Student: What surface does this nanobody cover on its target, a thioesterase domain-containing protein from Hyphomicrobiales?

Target: MGIVHGGWLLTFADYCLFVTARTASDPDEIVTISMNSEFVGMTFPSQRVEAKAEIVRAGRSLIFVRGLVSGLKGPILNFSGVAKVVPNKKISP

Starting nanobody: QVQLVESGGGLVQAEGSLRLSCLVSGDISDWYNAGWYRQAPGKQREFVARIRDDDSPEYADSVRGRFTISKDNSKKTLYLQMGSLQPEDTAVYYCRLTGDGVYWGQGTQVTVSS

Predicted starting complex, target first:
């Protein structure tokens, strides 16, 4: 029984942050400015993990997201981040 | 709990007009990032128009010049005035608000016949 590499979990969280922020930014694009995370539990090979993420605030320029990756034994990775809205050039007055 | 209810959809002939309304209810502190999206059969939902908290409107290329978005803060209502309608505008139209979350209405059907 081994421990899942932490980098994979960070990549998963980053993807979840991006997808969640895109739900608010559409049709604008976004770029991730920052992500903070804390490893709060362990996970194992072949264990399914889930991420739940939510919009904390979606403003004109910045979208704030928080989330949690969890597995069978509880929380694994706590994360939060900020995306910057990049205006869509094909949208105008 | 924020709720959005669209109305004003229906059947209209090409070149006709419709006005959609979206009534916002619930505990919202202010109006910002409000918009309209649409989904035609077999297609992905796409952006139509939005109006920001400074009342600046923005439109997708396909509707600019034909549609006008507006809002009435006192009535908590978002509007979409649709003119010069074409069969390609046939879709379910949804209103959306963003803020401390993303909120969608149930949608209203617009059908444009030739």
């Amino acid at each position: 029984m081994g421990i899942v590499h932490g980098g994979w979990l960070l990549t998963f969280a980053d993807y979840c942050l991006f997808v969640t922020a895109r739900t608010a930014s559409d049709p604008d694009e976004i770029v991730t400015i920052s992500m903070n995370s804390e490893f709060v539990g362990m996970t194992f090979p072949s264990q399914r993990v889930e991420a739940k993420a939510e919009i904390v605030r979606a403003g004109r320029s910045l979208i704030f997201v928080r989330g949690l990756v969890s597995g069978l034994k509880g929380p694994i990775l706590n994360f939060s981040g900020v995306a910057k809205v990049v205006p869509n050039k094909k949208i105008s007055p | 709990q924020v709720q959005l209810v669209e109305s004003g959809g229906g059947l209209v002939q090409a070149e006709g007009s419709l006005r959609l309304s979206c009534l916002v209810s619930g505990d919202i502190s202010d109006w910002y990032n409000a918009g309209w999206y649409r989904q035609a059969p077999g297609k992905q939902r796409e952006f139509v128009a939005r109006i920001r908290d400074d009342d600046s409107p923005e439109y997708a290329d396909s509707v600019r010049g034909r549609f006008t978005i507006s809002k009435d803060n006192s009535k908590k209502t978002l509007y979409l005035q649709m003119g010069s309608l074409q069969p390609e505008d046939t879709a379910v139209y949804y209103c959306r608000l963003t803020g401390d979350g993303v909120y969608w209405g149930q949608g209203t059907q617009v059908t444009v016949s030739s």

Tutor: It covers a helix end and the following loop, a strand leading into a turn, and the C-terminal tail. All structures and binding outcomes here are computed predictions, not measurements. Numbering runs sequentially along each chain, without an antibody scheme.

Student: How does the nanobody fare with S56D, in CDR2?

Tutor: It ties with the starting design, which remains the incumbent. Ser56 has no steady contact, whereas Asp56 rests against target Pro93. Binder Asp55 gains a salt bridge to target Arg60, but binder Tyr59 stops packing on Pro93, so the effects may cancel.

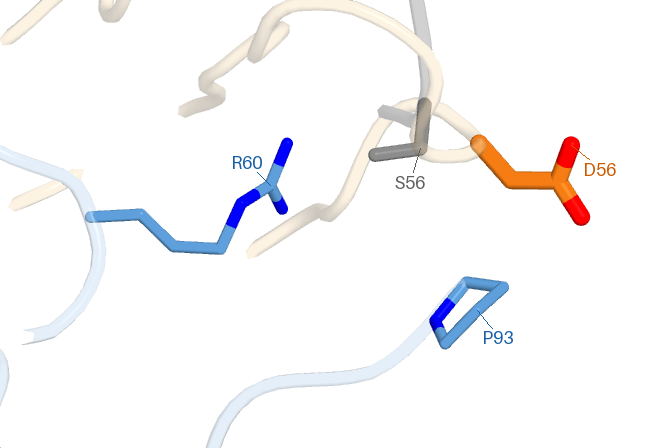
S56D with target Arg60 and Pro93; close-ups show old side chains in gray, new ones in orange and target residues in blue. Only one of the repeated predictions is pictured each time, with dashes for its possible hydrogen bonds; the text counts only contacts that most of the models share.

Student: What about D54E, R96D and V102T together?

Tutor: That mutant is far inferior by the score. In the incumbent, Asp54 pairs with target Arg60, Arg96 hydrogen-bonds to the backbone of target Thr23, Ala24 and Asp26, and Val102 lies against Ala24. The mutant has no reliable placement. Aspartate cannot donate hydrogen bonds as arginine does, a plausible cause, though no change is isolated.

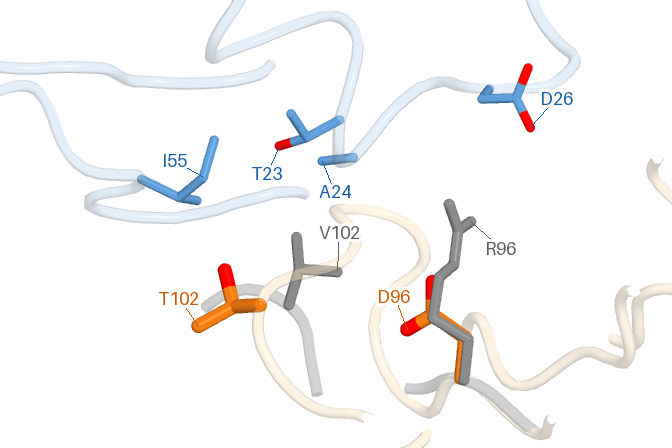
R96D and V102T laid onto the earlier pose, with target Thr23, Ala24, Asp26 and Ile55.

Student: And P57K?

Tutor: It is inferior by the score. Binder Pro57 only grazes target Pro93, yet with lysine the docking becomes uncertain. The contacts don't explain this; proline may help hold CDR2 in shape.

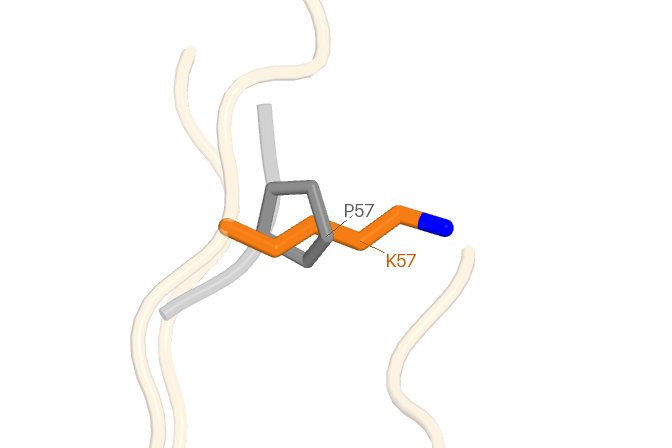
P57K laid onto the earlier pose, with no target residue near enough to draw.

Student: What does D100Q do in CDR3?

Tutor: The score is essentially unchanged. Asp100 brushes target Ile55 and Val56, and Gln100 brushes Val56 and Arg57. Neither engages firmly, so the charge seems dispensable.

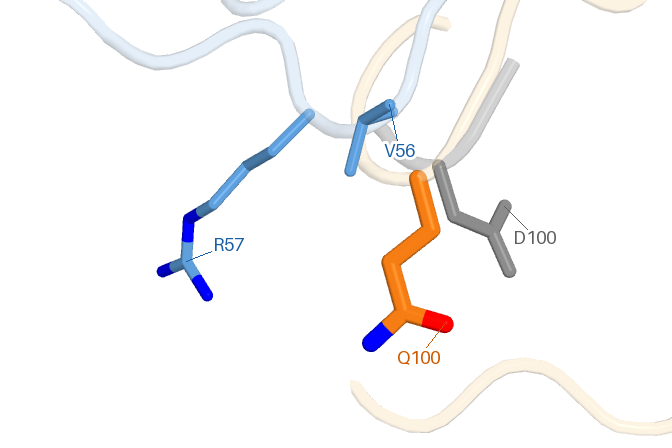
D100Q with target Val56 and Arg57.

Student: How about Y32R, in CDR1?

Tutor: It comes out level. Tyr32 packs against target Arg57 and hydrogen-bonds to it, while Arg32 sits near the like charge of target Arg60. The pose shifts: binder Arg52 loses both its salt bridge to target Asp28 and its own unfavorable approach to Arg60, perhaps evening things out.

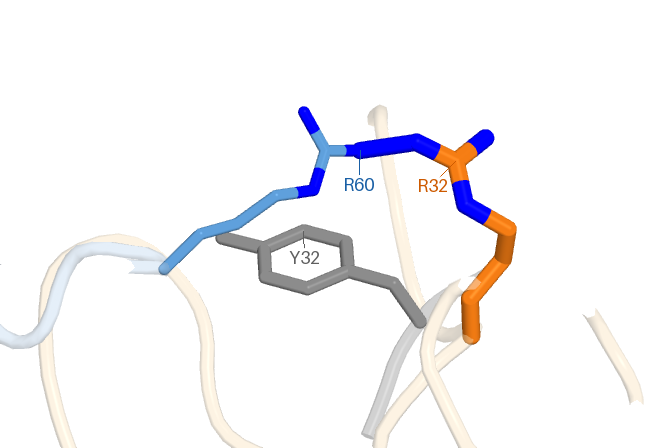
Y32R with target Arg60, the old binder laid onto the new pose.

Student: And Y32G?

Tutor: This mutant is superior by the score and becomes the incumbent. Gly32 has no steady contact, so the tyrosine's hold on target Arg57 is gone. Salt bridges from binder Arg52 to target Asp28 and binder Asp53 to target Arg60 also disappear. These losses don't explain the gain, but they suggest those interactions are not essential.

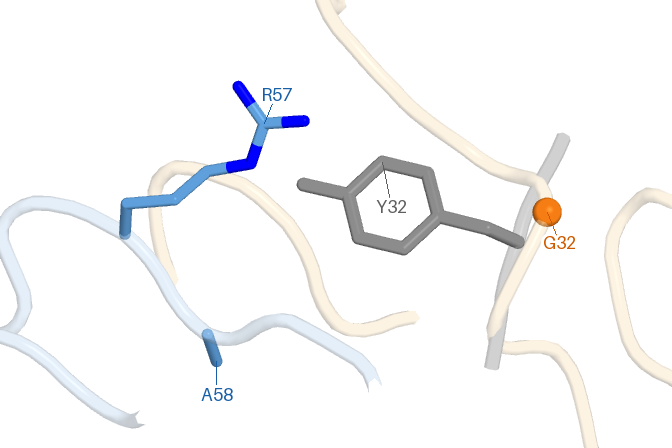
Y32G with target Arg57 and Ala58.

Student: What happens with N33R?

Tutor: By the score, it is far inferior. Asn33 lightly touches target Ala58, Gly59 and Arg60, while Arg33 just reaches Gly59. The binder shifts, separating its Asp30 from target Arg57 and its Phe47 from target Ile91. The long side chain may not fit these surroundings.

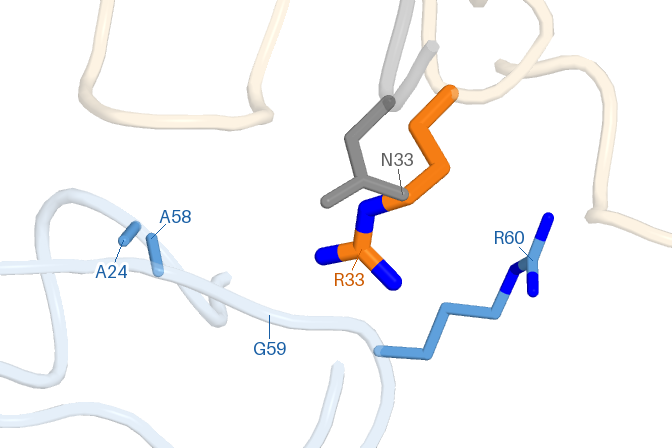
N33R with target Ala24, Ala58, Gly59 and Arg60.

Student: And D100S?

Tutor: It makes no real difference, so the incumbent stays. Like the aspartate, Ser100 only skims target Ile55 and Val56, now also Arg57. This loosely engaged position appears tolerant.

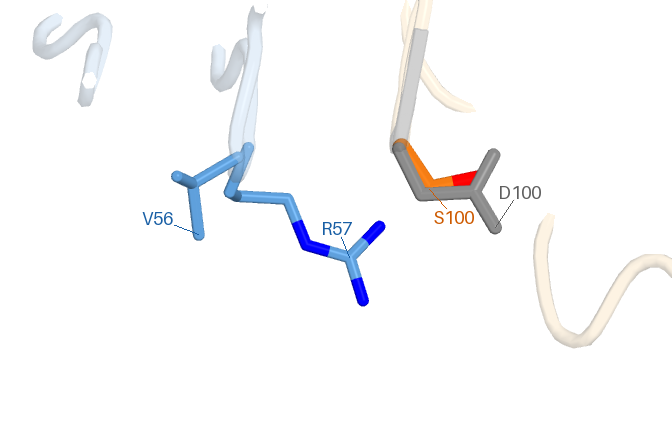
D100S with target Val56 and Arg57.

Student: What about G32F with R52F?

Tutor: The pair is superior by the score, and both carry forward. Phe32, like the glycine, makes no steady contact. Arg52 lies against target Arg60, positive beside positive, whereas Phe52 keeps the packing without the repulsion. Aromatic rings suit arginine's flat guanidinium group, so this is the likelier source of the gain, although neither change is tested alone.

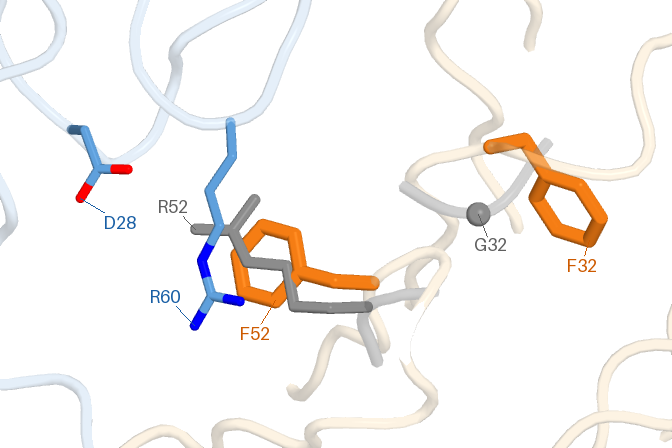
R52F and G32F with target Asp28 and Arg60.

Student: How do E58Q and Y59V fare?

Tutor: They are inferior by the score. Gln58 packs against target Ile91 and Ser92 just as Glu58 does. Val59 keeps the backbone hydrogen bond to Ser92 but lacks the tyrosine's packing on target Pro93. Losing that ring may matter, as may losing the glutamate's charge.

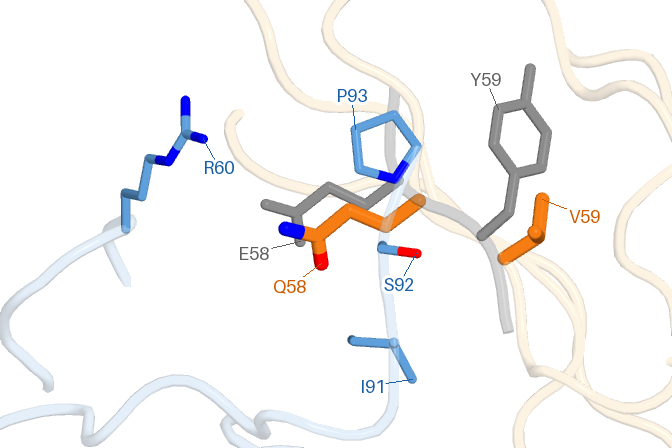
E58Q and Y59V with target Arg60, Ile91, Ser92 and Pro93.

Student: And F52M, S56R and T98L?

Tutor: The score rates that mutant far inferior. Met52 still packs on target Arg60, Arg56 loses the serine's faint touch there, and Leu98 adds target Ala58 to the threonine's contact with Ala24. The contacts offer no clear explanation, though removing a ring and adding positive charge around Arg60 could both hurt.

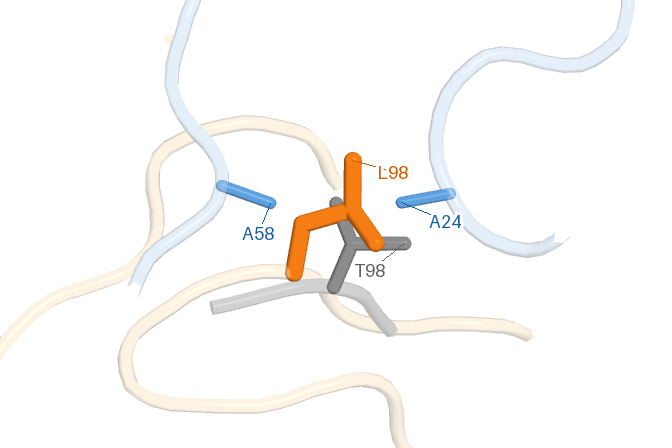
T98L with target Ala24 and Ala58.

Student: What does N33R do on the present incumbent?

Tutor: It is inferior by the score. Asn33 has no steady contact here, while Arg33 hydrogen-bonds to the backbone of target Gly59 and Arg60. Those bonds may not repay the cost of fitting a bulky cation beside Arg60.

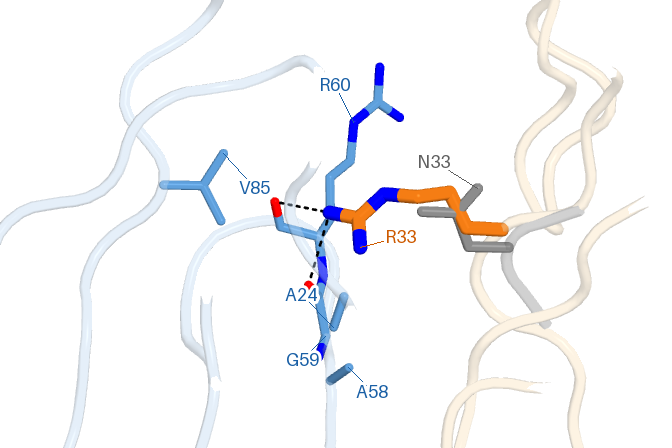
N33R with target Ala24, Ala58, Gly59, Arg60 and Val85.

Student: How about S29P, S56D and D100S?

Tutor: Together they prove inferior by the score. Binder position 29 makes no steady contact either way, and position 100 stays in loose touch with the target strand. Asp56 turns a faint contact with target Arg60 into a salt bridge, and binder Phe32 reaches target Ala58. Since S56D and D100S are each neutral on earlier incumbents, proline's constraint on CDR1 is a suspect, though unproven.

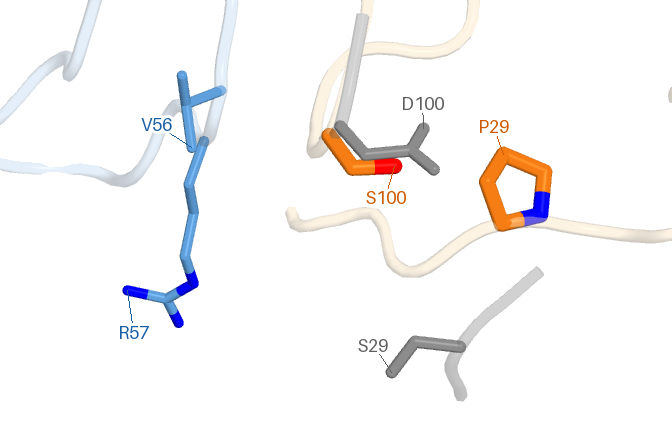
D100S and S29P with target Val56 and Arg57.

Student: And D54N with P57L?

Tutor: This one is far inferior by the score. Asn54 loses the aspartate's salt bridge to target Arg60, and Leu57, much like the proline, only grazes the target's tail. The lost charge, an altered CDR2 shape or both could be responsible.

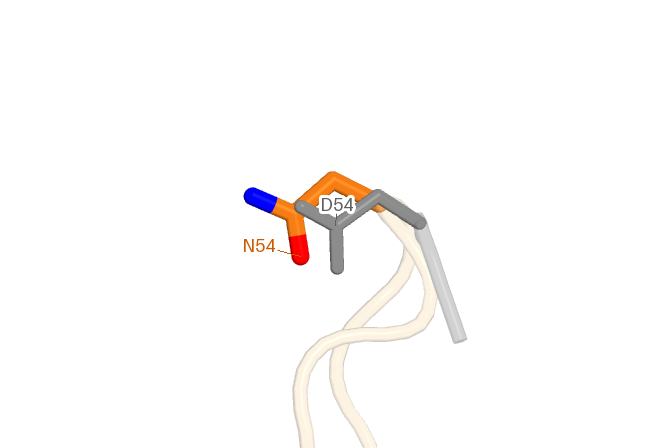
D54N with the old binder laid onto the new pose and no target residue near enough to draw.

Student: What comes of F52M, D54G and G101Y?

Tutor: A mutant far inferior by the score, with no dependable pose. It gives up Phe52 and Asp54, both partners of target Arg60, and puts a large ring where Gly101 skims target Ile55. Any of these could disturb the fit.

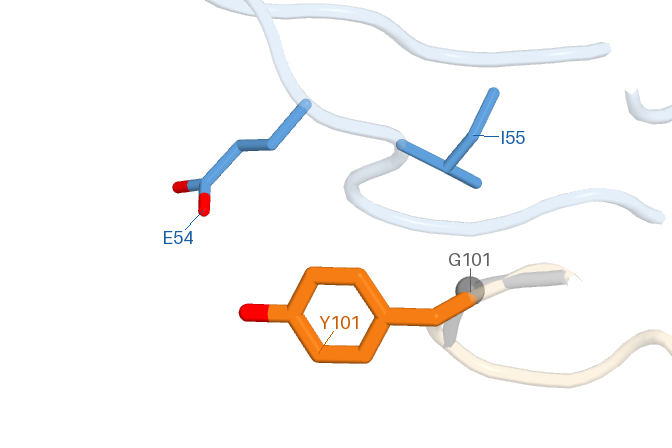
G101Y laid onto the earlier pose, with target Glu54 and Ile55.

Student: What about N33R, G99S and D100S together?

Tutor: The combination is superior by the score and takes over as incumbent. Unlike the unengaged asparagine, Arg33 hydrogen-bonds to the backbone of target Ser25 and Gly59. Ser99 gives up the glycine's backbone bond with target Ala58, while Ser100 goes from a light touch to a backbone bond with target Ile55. Binder Phe32 now packs on Ile55, Val56 and Ala58, although binder Arg64 and Arg96 lose some backbone bonds. Alone, N33R is harmful and D100S neutral, so a rearranged CDR3 may be making room for Arg33 and Phe32. G99S is never tested by itself.

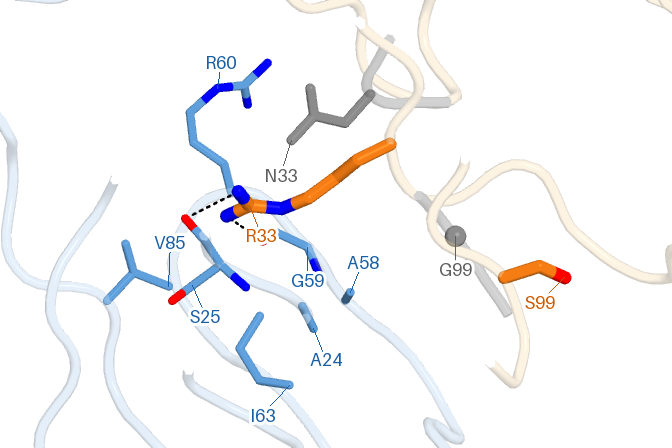
N33R and G99S with target Ala24, Ser25, Ala58, Gly59, Arg60, Ile63 and Val85.

Student: And R96H?

Tutor: By the score, it is inferior. Arg96 hydrogen-bonds to the backbone of target Thr23, which His96 scarcely reaches, and binder Arg33 loses its bond to target Ser25. The helix end seems to favor a long, positive hydrogen-bond donor.

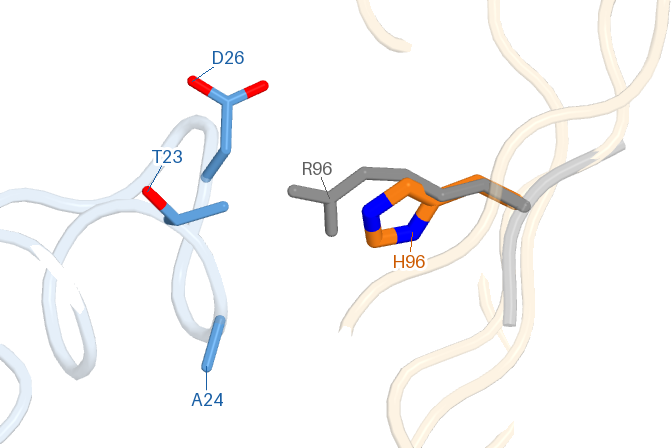
R96H with target Thr23, Ala24 and Asp26.

Student: How do R33H, D54T and S56D compare?

Tutor: They are about even with the incumbent, which stays. His33 bonds to the backbone of target Ala24 instead of Ser25 and Gly59. Thr54 loses the salt bridge to target Arg60, and Asp56 loses the serine's hydrogen bond to it. However, binder Glu58 now pairs with Arg60, suggesting that another acid can stand in for Asp54.

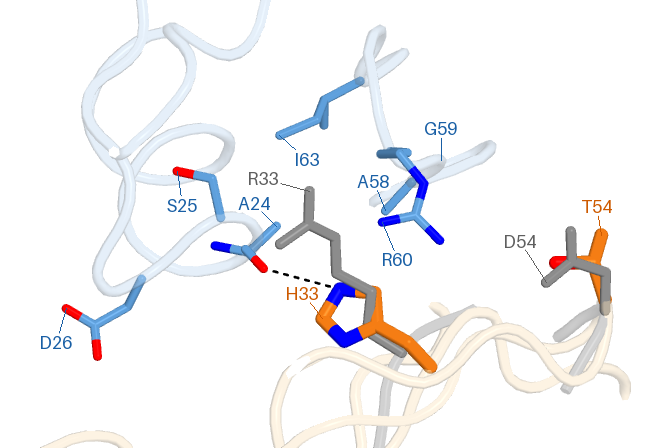
R33H and D54T with target Ala24, Ser25, Asp26, Ala58, Gly59, Arg60 and Ile63.

Student: And R50N?

Tutor: It is far inferior by the score. Arg50 forms a salt bridge with target Asp28 and packs on target Ile91, and Asn50 does neither. Binder Glu58 also ends up near the like charge of Asp28, so the arginine probably both anchors the interface and offsets those acids.

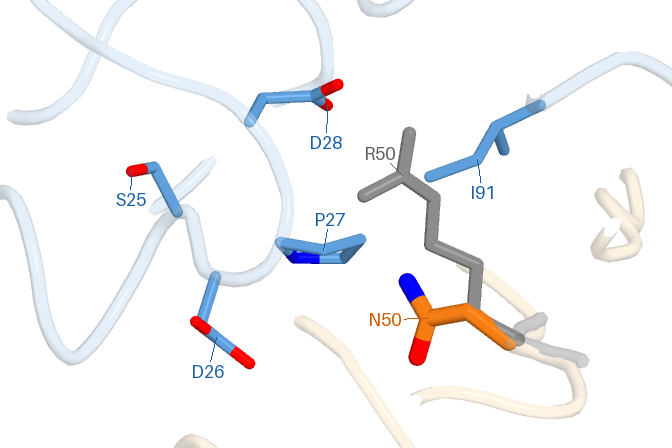
R50N with target Ser25, Asp26, Pro27, Asp28 and Ile91.

Student: Which design is best overall?

Tutor: The one carrying Y32F, N33R, R52F, G99S and D100S relative to the start. It is far superior to the starting nanobody by the score, with a confidently predicted interface.

Final nanobody: QVQLVESGGGLVQAEGSLRLSCLVSGDISDWFRAGWYRQAPGKQREFVARIFDDDSPEYADSVRGRFTISKDNSKKTLYLQMGSLQPEDTAVYYCRLTSSGVYWGQGTQVTVSS

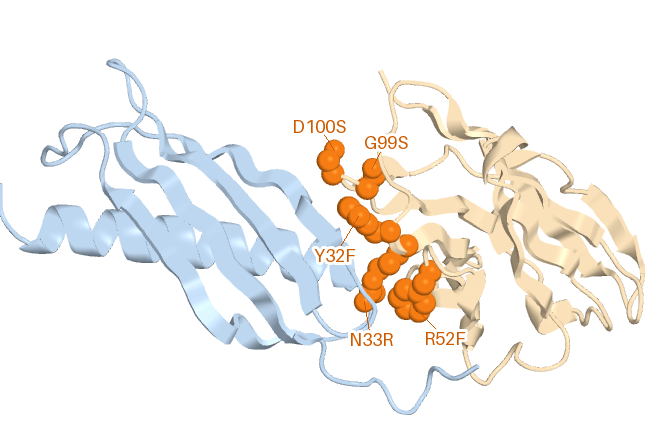
The final complex, with the target in pale blue, the binder in pale orange and side chains that differ from the start as orange spheres.

Student: So what does this target want from a binder?

Tutor: The predictions favor long, positive side chains facing the helix end and its acidic loop: binder Arg50 for target Asp28, and binder Arg96 for the backbone of Thr23. Around target Arg60, they favor an aromatic ring at binder position 52 and a nearby acid, such as Asp54.

Along the target strand from Ile55 to Ala58, they favor binder Phe32 packing and a backbone bond from Ser100, with Arg33 helpful only in the company of Ser99 and Ser100. Binder Phe47, Glu58 and Tyr59 cover the target's tail in the best model, and Pro57 seems worth keeping.

They disfavor shortening binder Arg50 or Arg96, and hint against crowding target Arg60 with positive charge or leaving it without an acidic partner. An added hydrogen bond or salt bridge does not by itself ensure better predicted binding.